# Side-chain replacements in a minibinder against a DUF3795 protein

The starting design is a helical minibinder of 78 residues, modelled against a bacterial DUF3795 domain-containing protein.

Target sequence: MAKNIACCGLDCDECLAYKATVSNSDELRKQTADQWSKMFNGNIEPETINCLGCKSEVLFSHCNVCEIRKCSLDKGLDNCGKCSQFSCETVEGVLQHAPEARVNLERIKNFQ

Starting binder: SALTRMQFREMRRMAIMAEAIAGGDYREVQKNIVDQIAEMADERYADDVQRLRDMLERGDPSEDIHTELVRLLDRLIN

Structure prediction before any mutation:
Amino acid sequence: MAKNIACCGLDCDECLAYKATVSNSDELRKQTADQWSKMFNGNIEPETINCLGCKSEVLFSHCNVCEIRKCSLDKGLDNCGKCSQFSCETVEGVLQHAPEARVNLERIKNFQ
Amino acid sequence: SALTRMQFREMRRMAIMAEAIAGGDYREVQKNIVDQIAEMADERYADDVQRLRDMLERGDPSEDIHTELVRLLDRLIN
């Protein structure tokens, strides 16, 4: 069972920003920033590659605008697996293409 | 290589997050990812890359492009 999941069910242990932050790896920050800059055609600085999870105060900038995270936190939930309206249209934007995230959230839903 | 697979895995994760987060037209991000795949992937995937480029060029729905992009990335990772 994945134990470090985001509000949307994705595994934070697989996230390069999370990995770079917990290991304090400047090399991984540089690799991540380079790749993300190419994908978004931008100039992401390595020192901004920080994230300690959806409930933390340390977040990469895109996490601050994530509708799934905002909804989950506004309802006081650790993740969408604890939501009585699981799985809504908003979280299905992730789950339809990330079966591993769906498995994670369904396990949490069923385990409570 | 291990590095190349890591980069494809990250492309997949970011494609999913871009679709989920930005509630708009992601065609520029999709194009940038397809261009990176074209530069990095073995030539045996050239037809798959061209199919995605054709979808982008003709303006197919972003959700359909996203589905095919993630399918290609899953193959590249494995």
């Amino acid at each position: 069972m994945a134990k470090n999941i985001a509000c949307c069910g994705l595994d934070c242990d697989e996230c390069l920003a999370y990995k770079a932050t917990v290991s304090n790896s400047d090399e991984l920050r540089k690799q991540t920033a380079d790749q993300w800059s190419k994908m978004f055609n931008g100039n992401i600085e390595p020192e901004t590659i920080n994230c300690l999870g959806c409930k933390s105060e340390v977040l990469f900038s895109h996490c601050n605008v994530c509708e799934i995270r905002k909804c989950s936190l506004d309802k006081g939930l650790d993740n969408c697996g604890k939501c009585s309206q699981f799985s809504c249209e908003t979280v299905e934007g992730v789950l339809q293409h990330a079966p591993e995230a769906r498995v994670n959230l369904e396990r949490i839903k069923n385990f409570q | 290589s291990a590095l190349t697979r890591m980069q494809f895995r990250e492309m997949r994760r970011m494609a999913i997050m871009a679709e989920a987060i930005a509630g708009g037209d992601y065609r520029e991000v999709q194009k940038n990812i397809v261009d990176q795949i074209a530069e990095m992937a073995d030539e045996r995937y050239a037809d798959d890359v061209q199919r995605l480029r054709d979808m982008l060029e003709r303006g197919d729905p972003s959700e359909d492009i996203h589905t095919e992009l993630v399918r290609l990335l899953d193959r590249l990772i494995n």

All structures and binding changes described here are computed, not measured in a laboratory.

The binder's helix 1 supplies most of the interface, touching the target's L10, its Q35 to F40 stretch, and its V94 and H97. Helix 2 lies against target K38, M39 and F40, while helix 4 reaches target H97. Each candidate is made from, and compared with, the best design so far, called the baseline.

## R13->Y

Binding under R13->Y is predicted to be preserved. On helix 1, arginine rests on target L10 and C15 and hydrogen-bonds to the backbone of target D11. Tyrosine keeps the packing but trades that bond for contact with target E14. R13 stays.

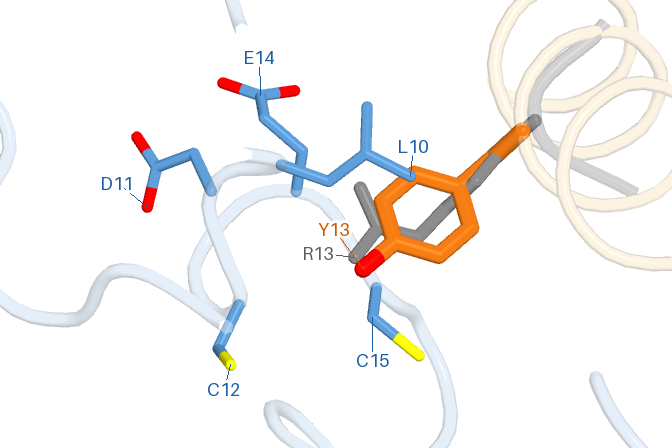
R13->Y beside target L10, D11, E14 and C15, with the old side chain gray, the new one orange and target residues blue. The close-ups each come from a single predicted structure, whose polar contacts are dashed; some don't hold up in repeat predictions, and the text doesn't count them.

## N32->Y

Predicted binding for N32->Y is far weaker than for the baseline. This helix 2 asparagine lies against target M39 and hydrogen-bonds to its backbone. With tyrosine the binder cannot be placed reliably, perhaps because a bulky ring cannot reproduce the small amide's geometry.

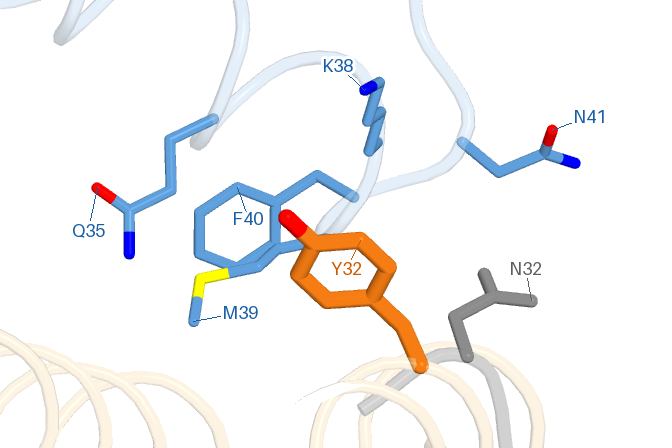
N32->Y near target K38, M39 and F40.

## I21->M

One would expect I21->M to bind more tightly than the baseline. On helix 1, isoleucine touches target V65 and C66, whereas methionine touches target H62 and V65. A longer, unbranched chain may follow this surface better. M21 is carried forward.

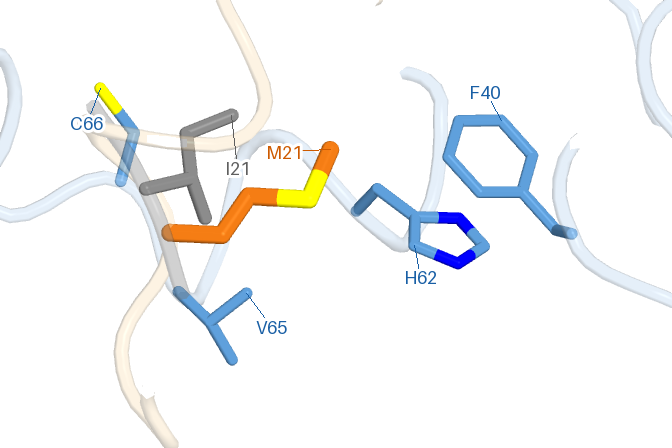
I21->M among target F40, H62, V65 and C66.

## V29->F

The binder with V29->F is predicted to be comparable to the baseline. The ring on helix 2 keeps valine's contact with target F40 and also reaches target M39. The extra packing brings no evident benefit, so V29 stays.

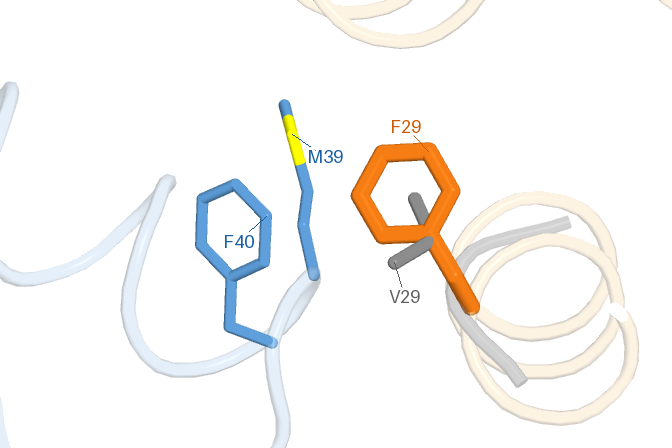
V29->F beside target M39 and F40.

## M11->D

With M11->D, the binder is computed to bind far more weakly. Aspartate on helix 1 still touches target M39 and adds a hydrogen bond to target Q35, but binder Q36 loses target K38 and binder T67 loses its bond to target H97. Putting a charge against nonpolar surface probably costs more than the new bond returns.

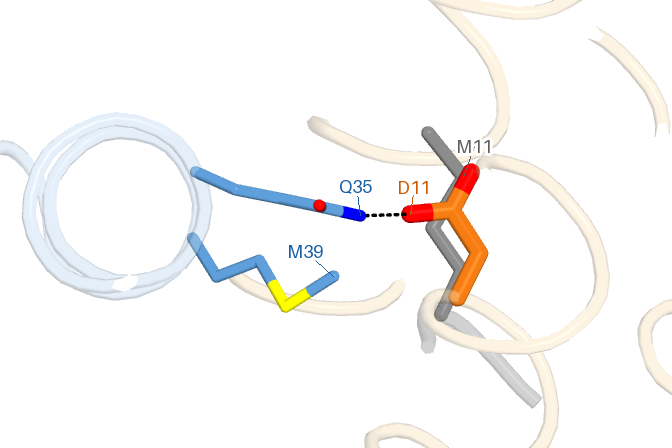
M11->D beside target Q35 and M39.

## N32->I

In silico, N32->I should sharply lower affinity. No dependable arrangement of the complex emerges. Isoleucine is close to asparagine in size, but its side chain cannot hydrogen-bond to the backbone of target M39, which suggests that bulk is not the only issue here.

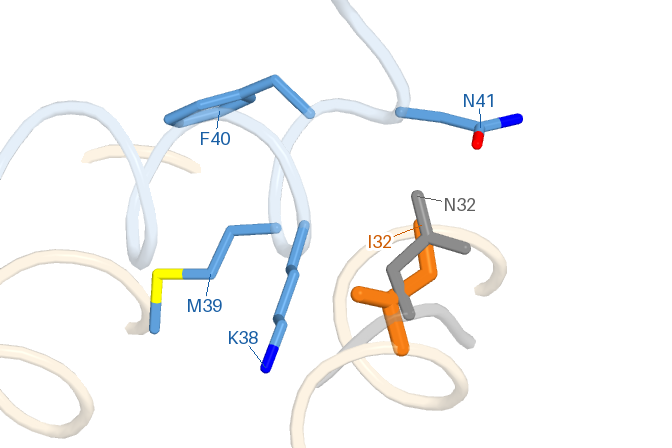
N32->I near target K38, M39, F40 and N41.

## E10->K

Binding under E10->K is predicted to be severely impaired. The helix 1 glutamate sits against target L16, Q35 and W36, hydrogen-bonding to the tryptophan. Lysine reverses the charge and cannot accept a hydrogen bond. Either could matter, but the candidate's placement is too uncertain to tell.

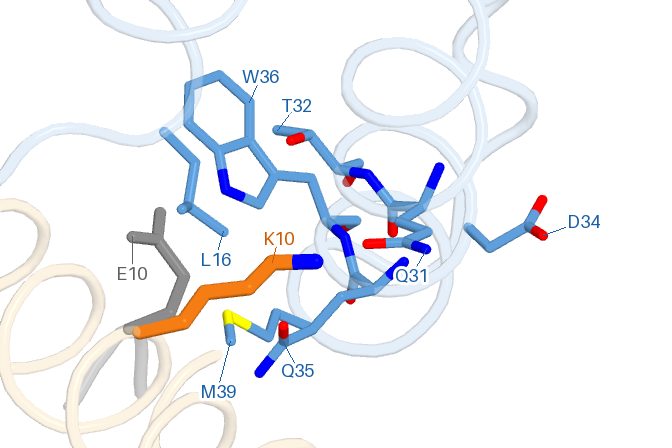
E10->K, overlaid on the baseline's pose, near target L16, Q35 and W36.

## Q36->S

Modelled binding strength for Q36->S seems lower than for the baseline. Glutamine on helix 2 leans on target K38, while serine makes no lasting contact, presumably because it is too short.

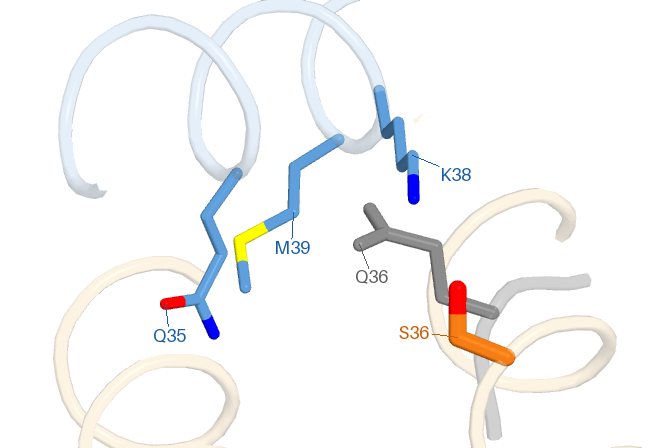
Q36->S near target Q35, K38 and M39.

## N32->E

One would expect N32->E to bind much more weakly than the baseline. Again the binder finds no convincing position. Glutamate is polar, but its carboxylate cannot donate a hydrogen bond, as asparagine probably does to the backbone of target M39.

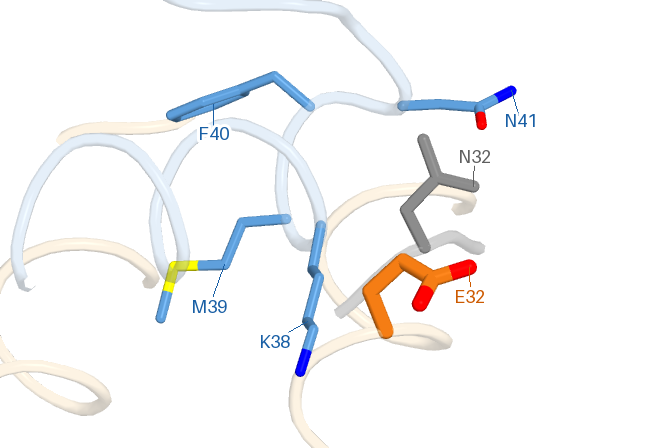
N32->E near target M39, F40 and N41.

## R13->L

The binder with R13->L is a predicted match for the baseline. Leucine keeps target L10 and C15 and gives up the bond to target D11, while binder R9 gains a salt bridge with target E14. As with tyrosine, the lost bond appears dispensable. R13 stays.

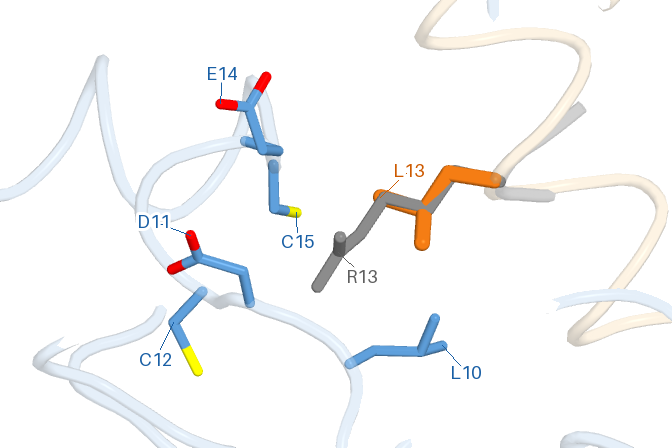
R13->L beside target L10, D11 and C15.

## E19->P + A20->V + N32->P + E63->F

With E19->P + A20->V + N32->P + E63->F, the binder is computed to bind more weakly. On helix 1, position 19 still only grazes target G93, and V20 adds contact with target V94. P32 and, on helix 4, F63 rest against target M39 and H97 respectively, without the former hydrogen bonds. Those losses or helix strain from the prolines could be responsible, but the effects cannot be separated.

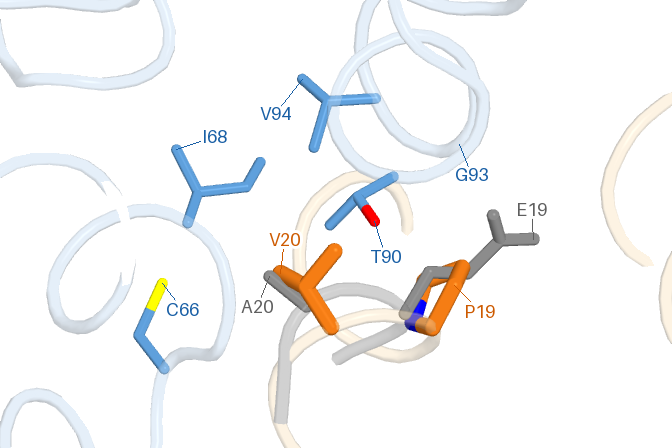
A20->V and E19->P near target I68, G93 and V94.

## A20->Y

In silico, A20->Y should leave affinity about the same. Tyrosine retains alanine's backbone bond to target E67 and contact with target I68. It also spreads over target T90, G93 and V94, bonding to the threonine's backbone. Possibly offsetting this, binder M11 loses target M39 and binder T67 its bond to target H97. A20 stays.

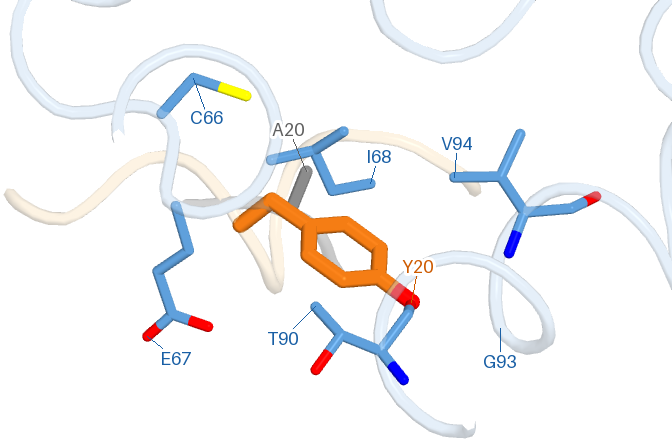
A20->Y among target E67, I68, T90, G93 and V94.

## E63->Q

Binding under E63->Q is predicted to be impaired. Glutamate hydrogen-bonds to target H97, which glutamine hardly brushes. Since the side chains are similar in size, the carboxylate is likely the better partner for this histidine.

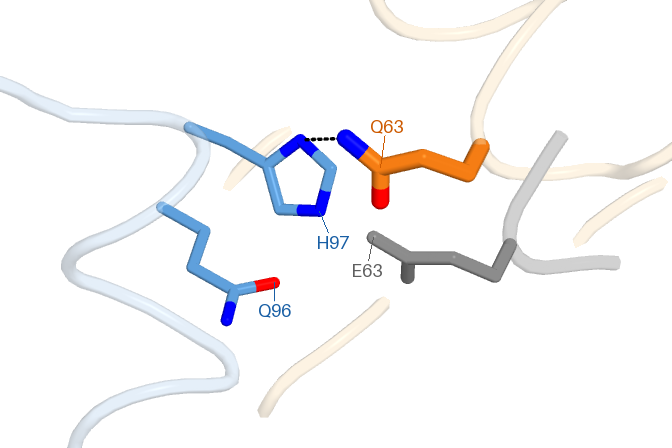
E63->Q near target Q96 and H97.

## E10->Q

Computed binding strength for E10->Q seems higher than for the baseline. Glutamine exchanges the hydrogen bond to target W36 for one to the backbone of target L16, and nestles against target C15, L16 and Q35. Binder Q36 also gains a bond to the backbone of target Q35. An amide can donate as well as accept hydrogen bonds, which may suit this site. Q10 joins M21 in the baseline.

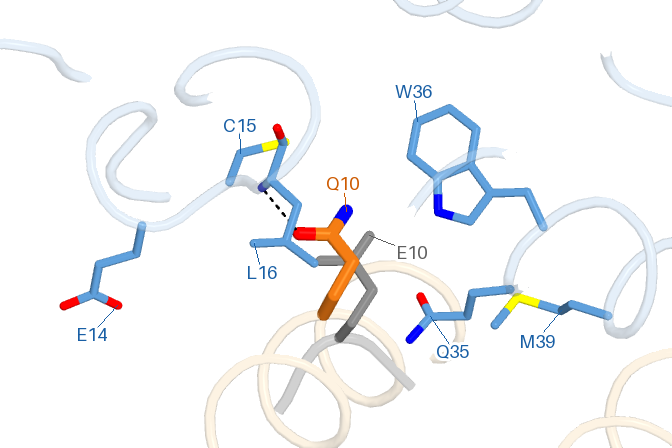
E10->Q among target C15, L16, Q35 and W36.

## Q7->V + R13->Y + E28->D + E63->D

One would expect Q7->V + R13->Y + E28->D + E63->D to bind far more weakly. On helix 1, V7 keeps its backbone bond to target Q35, and Y13 again trades target D11 for E14. The shorter aspartates lose a glancing contact with target N41 (position 28, helix 2) and the bond to target H97 (position 63). The latter is a plausible contributor, given E63->Q, but it is not isolated here.

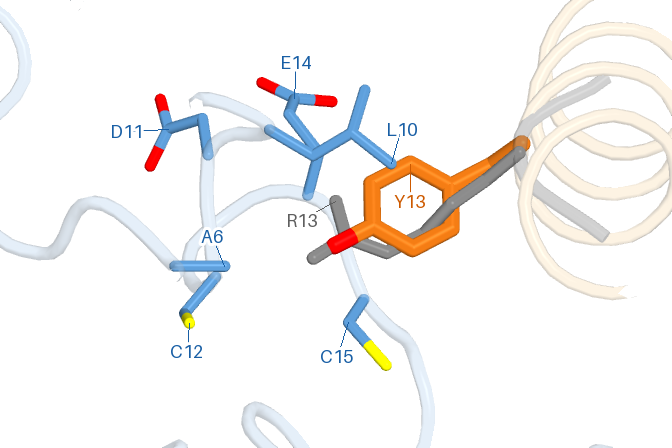
R13->Y near target L10, D11, E14 and C15.

## M17->L + A22->L + V29->F + H66->L

The binder with M17->L + A22->L + V29->F + H66->L is predicted to be stronger than the baseline. On helix 1, L17 keeps target L10 but loses target V94, and L22 reaches target F40 where alanine had no stable contact. F29 covers target M39 and F40, and L66 on helix 4 maintains contact with target H97.

Fuller nonpolar packing around target F40 may explain the gain. However, V29->F alone makes little difference on an earlier baseline, and no single replacement can take the credit. All four are carried forward.

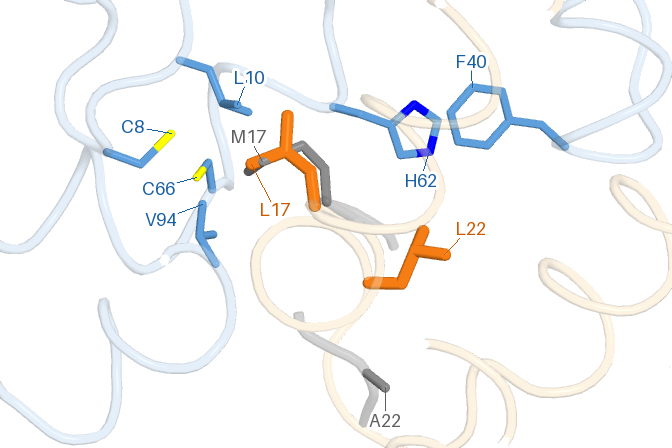
M17->L and A22->L near target L10, F40 and V94.

## Q10->L + F29->Y + Q36->E + V70->I

With Q10->L + F29->Y + Q36->E + V70->I, the binder is computed to bind more weakly. Leucine forfeits the bond to the backbone of target L16, and binder E36 bonds to target Q35 but no longer to its backbone. Binder Y29 still covers target M39 and F40, though binder L22 loses the latter. Position 70 on helix 4 still only skims target H97. The missing backbone bonds may matter, but the cause remains unresolved.

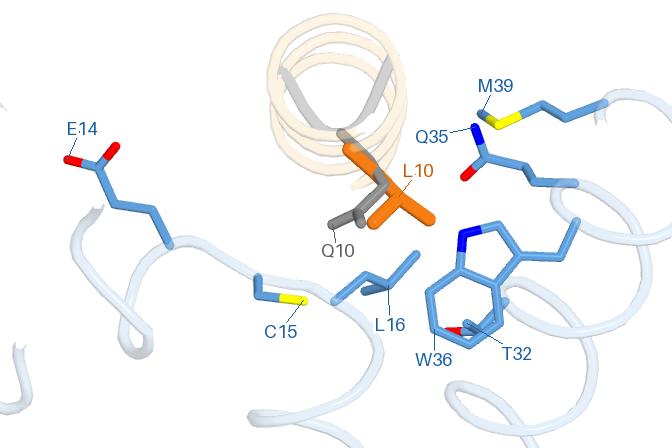
Q10->L among target C15, L16, Q35 and W36.

## L66->Y

In silico, L66->Y should lower affinity. Tyrosine keeps target H97 and adds packing and a hydrogen bond at the backbone of target G93. Meanwhile binder M6, R9 and Q10 lose target K19, E14 and C15 respectively. The larger ring may shift the binder at the expense of helix 1. L66 stays.

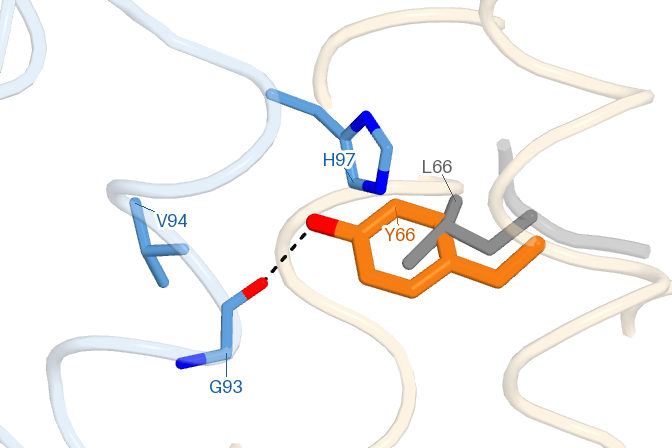
L66->Y beside target G93, V94 and H97.

## The resulting design

The best design carries E10->Q + M17->L + I21->M + A22->L + V29->F + H66->L. It is predicted to bind far better than the starting design, and its interface is modelled with confidence.

Final binder: SALTRMQFRQMRRMAILAEAMLGGDYREFQKNIVDQIAEMADERYADDVQRLRDMLERGDPSEDILTELVRLLDRLIN

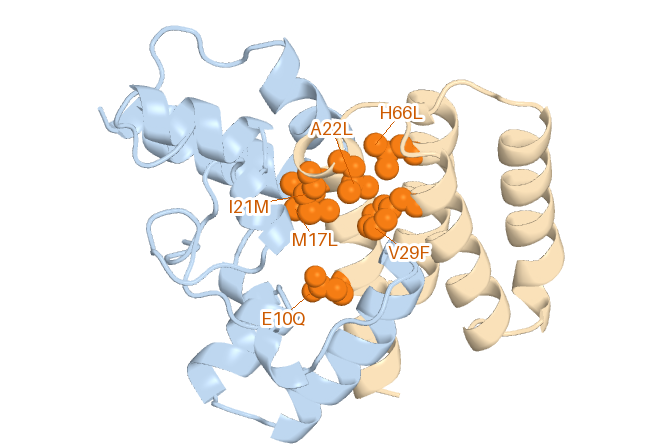
The whole final complex, with the target pale blue, the binder pale orange and side chains that differ from the start as orange spheres.

## What this target wants from a binder

The predictions favor nonpolar cover over target M39 and F40, supplied by binder M11, M14, M21, L22, F29 and I33. Around that patch they favor amides that reach the target's backbone: binder Q10 to target L16, binder N32 to target M39, and binder Q36 to target Q35. At target H97, they favor a hydrogen-bonding glutamate at binder position 63, with leucine preferred to tyrosine at 66.

Binder position 13 tolerates tyrosine or leucine, and position 20 tolerates tyrosine, without predicted gain. The predictions argue against replacing N32, and against lysine at 10, aspartate at 11, serine at 36 or glutamine at 63. Added contacts alone do not ensure better predicted binding, so each is best weighed against what the rest of the interface loses.